# Reading the interface of a minibinder for ADIMK_0357

The target is ADIMK_0357, a UPF0102 protein from Oceanospirillales, or possibly one domain of it. Its site is an arginine-rich helical surface with adjoining loops.

Target sequence: MDRKQSGKDAEKAAERFLNQQGLRTILRNAYCRMGEIDIVMQDQDTIVFVEVRKRKNSRYGGAAQSVDYRKQRKLIQAARYLMIRHPQWDNQPCRFDVIAFDDEPGGKPPAWFRDAFRP

The starting binder has three helices and 64 residues: MSERLKREYREMLEFLLDEGEYELAEILKDLWEEGKRKGYGYREFKTKFFNLMEEYERRVAARQ

All structures and mutation effects here are computed, and none is measured. Each step mutates the incumbent, the best binder so far, and is compared with it.

## Glu19Asp

Is the binder predicted to do better or worse with aspartate in place of Glu19? Worse, so the starting design stays. On the first helix, Glu19 forms a salt bridge with target Arg70, but the variant has no reliable pose. Aspartate keeps the charge and may lack the reach.

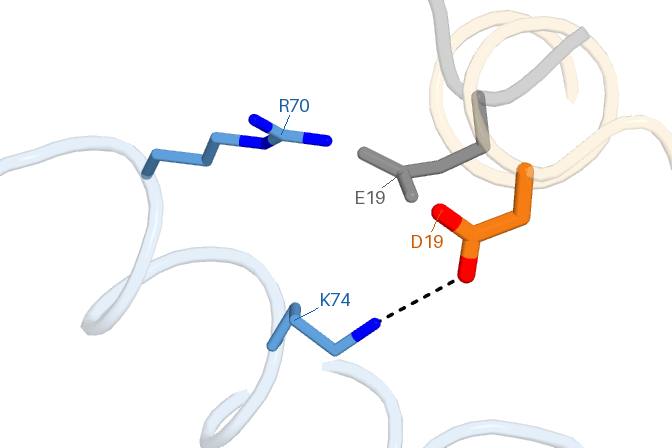
Glu19Asp near target Arg70 and Lys74, with the old side chain gray, the new one orange and target residues blue. Dashes in these pictures mark polar contacts in a single prediction; some don't hold up in repeat predictions, and the text doesn't count them.

## Leu16Glu

Does predicted binding go up, down or stay flat with glutamate in place of Leu16? Sharply down. This first-helix leucine only grazes target Met34, and the variant cannot be placed confidently. A charge may be costly in a partly buried, oily spot.

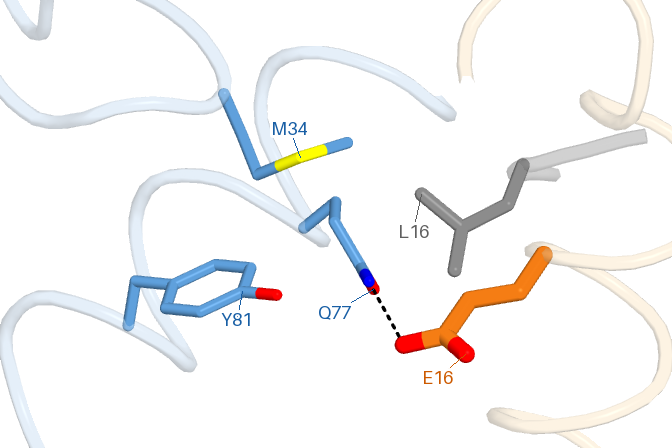
Leu16Glu with target Met34, Gln77 and Tyr81.

## Glu8Trp

Were the binder to carry tryptophan in place of Glu8, how would it fare? Likely far worse than the incumbent. Glu8 lies against target Arg80 from the first helix, and no dependable pose survives its replacement. The bulky ring probably suits that arginine less than an acid does.

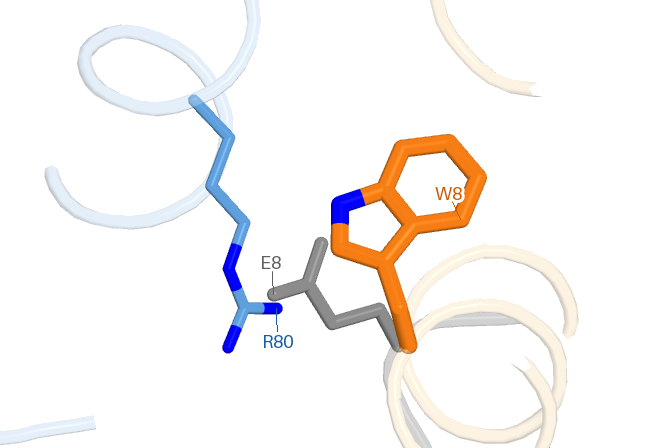
Glu8Trp laid onto the earlier design's pose, beside target Arg80.

## Met53Ala and Tyr56Met

Should alanine in place of Met53, with methionine in place of Tyr56, be avoided? Not necessarily; the pair is predicted to be neutral and is not kept. On the third helix, position 53 gives up its packing on target Met34, while position 56 still just brushes target Arg33. Binder Met12 also leaves that methionine, but binder Phe49 and Phe50 move onto it, perhaps compensating.

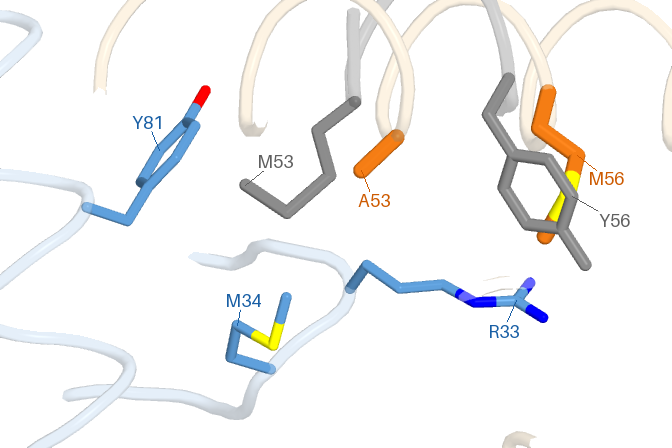
Met53Ala and Tyr56Met with target Arg33, Met34 and Tyr81.

## Glu21Ser

Does the binder look stronger or weaker with serine in place of Glu21? Far stronger in the prediction, and it becomes the incumbent. This loop position trades a salt bridge with target Arg33 for a hydrogen bond. Binder Phe50 gains packing on target Met34 and Arg80, and binder Arg43 bonds to the backbone of target Ile84. The smaller residue may let the whole binder seat better.

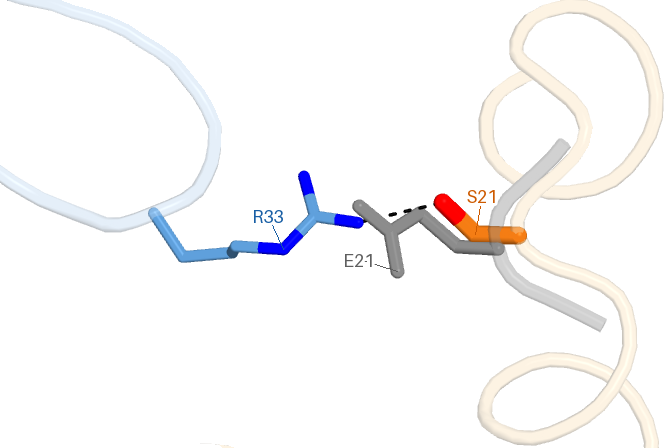
Glu21Ser beside target Arg33.

## Ser21Glu and Glu26Gln

Which way does predicted binding move with glutamate in place of Ser21 and glutamine in place of Glu26? Steeply down, and Ser21 stays. No trustworthy pose remains. Ser21 hydrogen-bonds to target Arg33, whereas Glu26, on the second helix, has no steady partner. Undoing the previous gain is the likelier cause, though this pair cannot prove it.

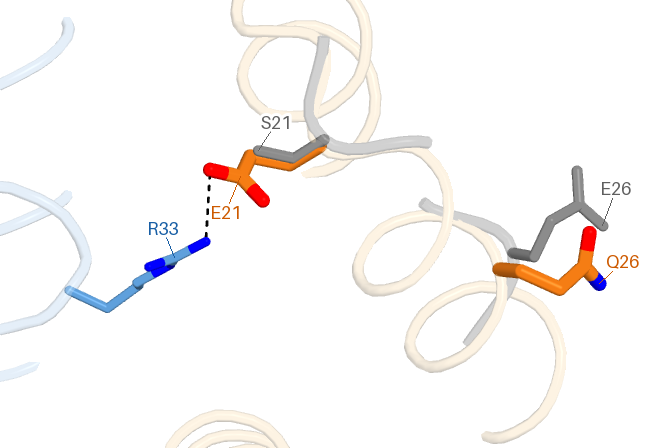
Ser21Glu and Glu26Gln, shown with target Arg33.

## Ser21Asn and Leu24His

How would the binder fare with asparagine in place of Ser21 and histidine in place of Leu24? Likely worse than the incumbent. Asn21 keeps the hydrogen bond to target Arg33, and His24, on the second helix, packs against that arginine more than leucine does. Binder Glu19 gains a salt bridge to target Lys74, but binder Phe50 leaves target Met34. The contacts do not clearly explain the drop or single out either mutation.

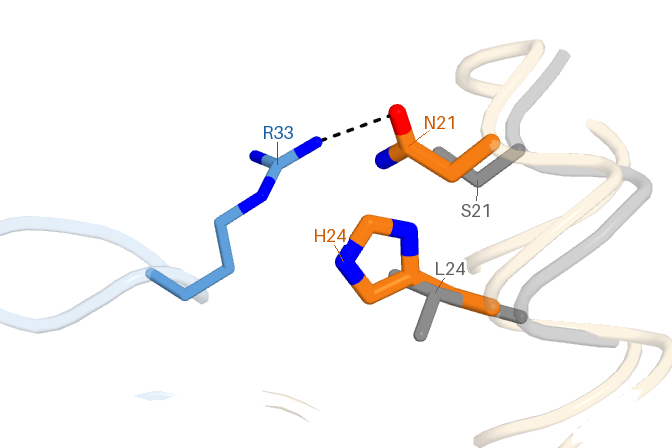
Ser21Asn and Leu24His around target Arg33.

## Lys46Leu and Met53Gln

Is there reason to avoid leucine in place of Lys46 together with glutamine in place of Met53? Not especially; predicted binding is about the same, and the incumbent stands. Leu46, on the third helix, keeps the packing on target Ile84 and replaces a like-charge approach to target Arg80 with packing. Gln53 retains target Arg33 but loses target Met34 and Tyr81. A gain and a loss may cancel.

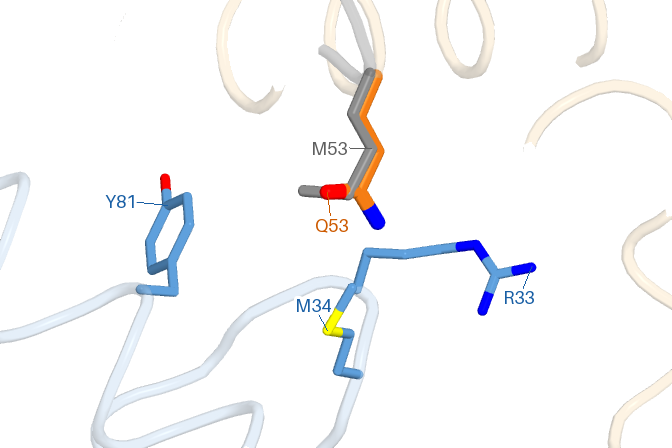
Met53Gln with target Arg33, Met34 and Tyr81.

## Phe50Leu

Is leucine in place of Phe50 expected to help or hurt? It is expected to hurt badly. From the third helix, Phe50 packs on target Met34, Arg80, Tyr81 and Ile84, and its backbone bonds to target Arg85. Leucine keeps only Tyr81, and binder Asn51 loses its bond to target Arg85 too. The smaller side chain seems unable to span this patch.

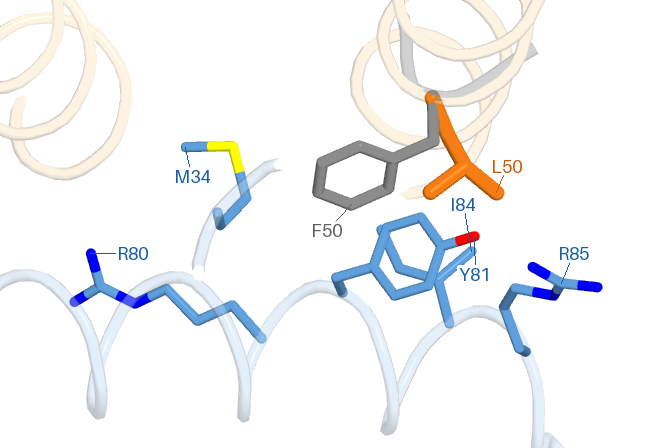
Phe50Leu among target Met34, Arg80, Tyr81, Ile84 and Arg85.

## Lys29Arg and Phe50Tyr

Does predicted binding rise, fall or hold with arginine in place of Lys29 and tyrosine in place of Phe50? It rises, and both mutations enter the incumbent. Position 29, on the second helix, has no steady target contact either way. Tyr50 loses target Met34 but keeps the other contacts and adds a hydrogen bond to the backbone of target Tyr81. That bond is a plausible cause, although the pair does not isolate it.

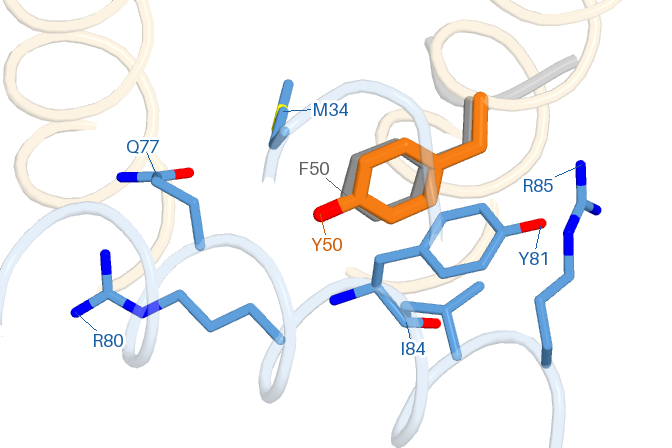
Phe50Tyr among target Met34, Gln77, Arg80, Tyr81, Ile84 and Arg85.

## Glu26Gln

Were the binder to carry glutamine in place of Glu26 alone, how would it compare? Likely on par with the incumbent, which stays. Neither residue holds a target contact. This supports attributing the earlier paired loss to glutamate at position 21.

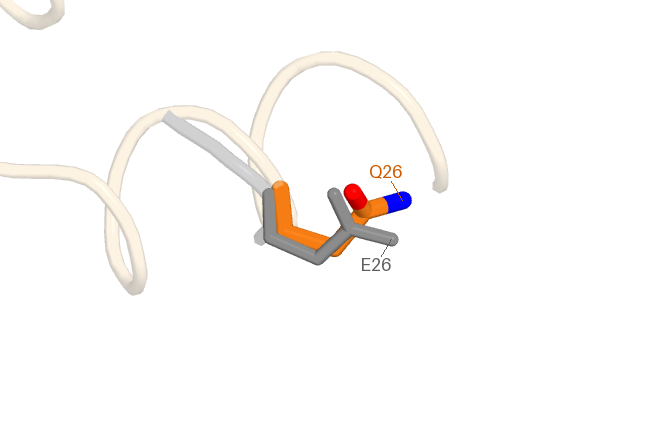
Glu26Gln, with no target residue near enough to draw.

## Met12Asn

Should asparagine in place of Met12 be avoided? Yes, predicted binding falls steeply. Met12 packs from the first helix onto target Met34 and Gln77, and the variant has no convincing pose. A short polar amide is probably a poor substitute for a long, oily chain here.

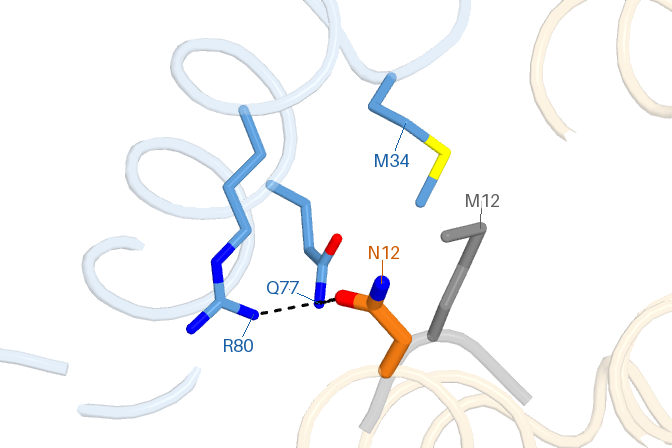
Met12Asn with target Met34, Gln77 and Arg80.

## Glu14Ile and Glu57Asp

Is the binder modelled as better or worse with isoleucine in place of Glu14 and aspartate in place of Glu57? Worse, so neither is kept. Position 14, on the first helix, only skims target Arg73 either way. Asp57, on the third, keeps the salt bridge to target Arg33 but loses the packing. Binder Ser21 and Leu24 also lose that arginine, and binder Phe15 leaves target Arg73. The shorter acid may displace Arg33, though either mutation could contribute.

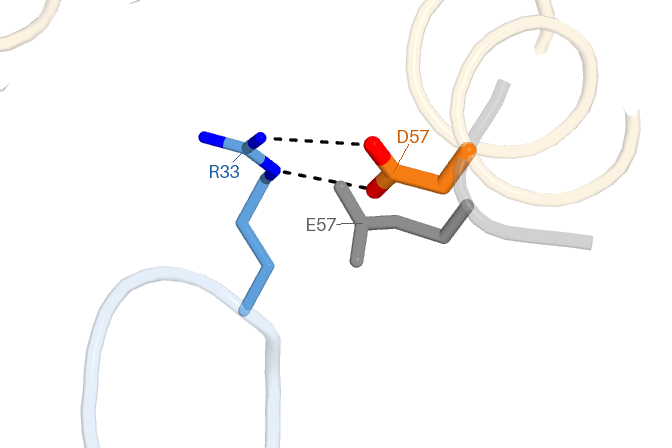
Glu57Asp beside target Arg33.

## Tyr9Phe

Is predicted binding up, down or flat with phenylalanine in place of Tyr9? Flat, leaving the incumbent unchanged. Neither ring engages the target steadily from this first-helix position. Binder Met12 slips off target Met34 and binder Arg43 stops packing on target Asp90, at little apparent cost.

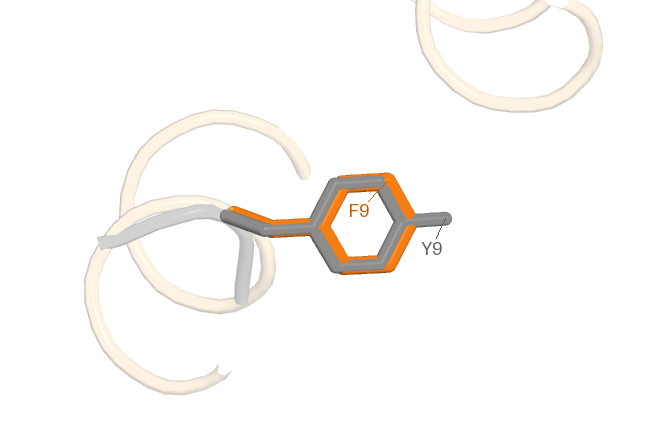
Tyr9Phe, with no target residue close enough to show.

## Arg43Glu

How would the binder do with glutamate in place of Arg43? Likely far worse than the incumbent. On the third helix, Arg43 bonds to the backbone of target Ile84, packs on target Ile84, Pro87 and Asp90, and forms a salt bridge with that aspartate. Glutamate loses all this and brings a negative charge near Asp90, probably turning attraction into repulsion.

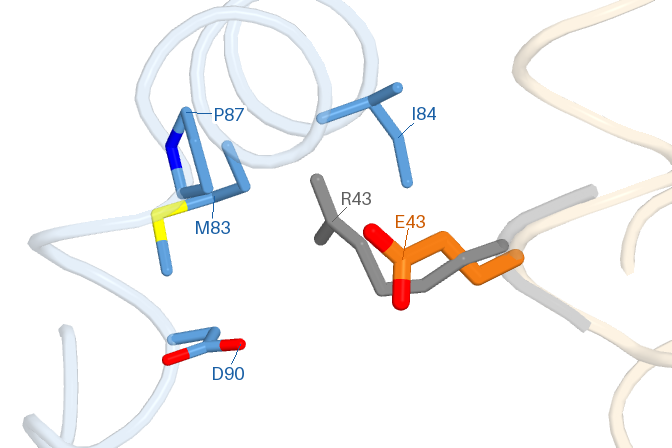
Arg43Glu with target Met83, Ile84, Pro87 and Asp90.

## Tyr50Phe

Should phenylalanine in place of Tyr50 be avoided? Yes, the predicted loss is large. Without the hydroxyl that can bond to the backbone of target Tyr81, no confident placement emerges. Since binder Arg29 remains, the earlier gain appears to depend on tyrosine. The contacts do not explain the severity, as earlier Phe50 designs do hold a pose.

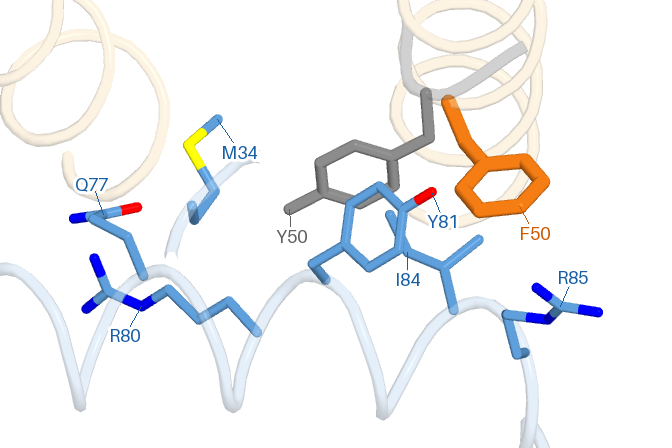
Tyr50Phe among target Met34, Gln77, Arg80, Tyr81, Ile84 and Arg85.

## Arg43Tyr and Tyr50Val

Is the binder predicted to gain or lose with tyrosine in place of Arg43 and valine in place of Tyr50? It is predicted to lose heavily, and the incumbent stands. Tyr43 merely packs on target Asp90, without either of arginine's polar links. Val50 packs on target Tyr81, Ile84 and Arg85 but loses target Arg80 and the hydrogen bonds. Both mutations plausibly contribute.

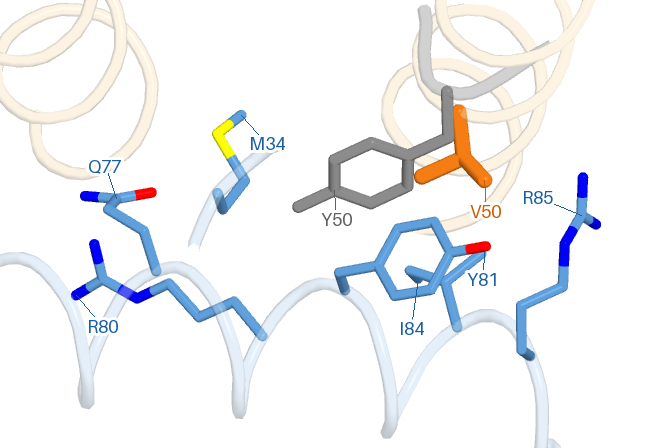
Tyr50Val among target Met34, Gln77, Arg80, Tyr81, Ile84 and Arg85.

## The resulting design

The best design carries serine in place of Glu21, arginine in place of Lys29 and tyrosine in place of Phe50. It is predicted to bind far better than the start, with a confidently modelled interface.

Final sequence: MSERLKREYREMLEFLLDEGSYELAEILRDLWEEGKRKGYGYREFKTKFYNLMEEYERRVAARQ

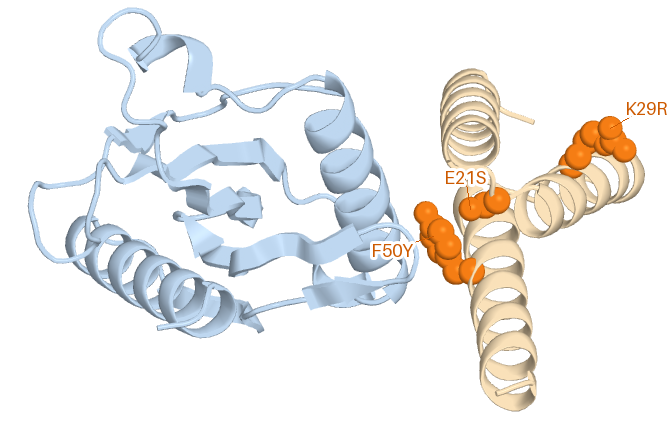
The final complex, with the target pale blue, the binder pale orange and side chains that differ from the start as orange spheres.

## What this target wants

The predictions favor tyrosine at binder position 50, packing on target Arg80, Tyr81 and Ile84 and bonding to the backbone, and arginine at 43, facing target Asp90. Around target Arg33, they favor a small serine at binder position 21, with Leu24 and Glu57 retained. On the binder's first helix, they favor glutamates at 8 and 19 near target arginines and nonpolar Met12 and Leu16 near target Met34. Binder Phe15 also packs there, but is untested.

Binder positions 9 and 26 appear to tolerate conservative changes, as do 46, 53 and 56 for the pairs tried. The predictions argue against smaller side chains at 50, acids at 16, 21 or 43, a short amide at 12, a bulky ring at 8 and a shortened acid at 19.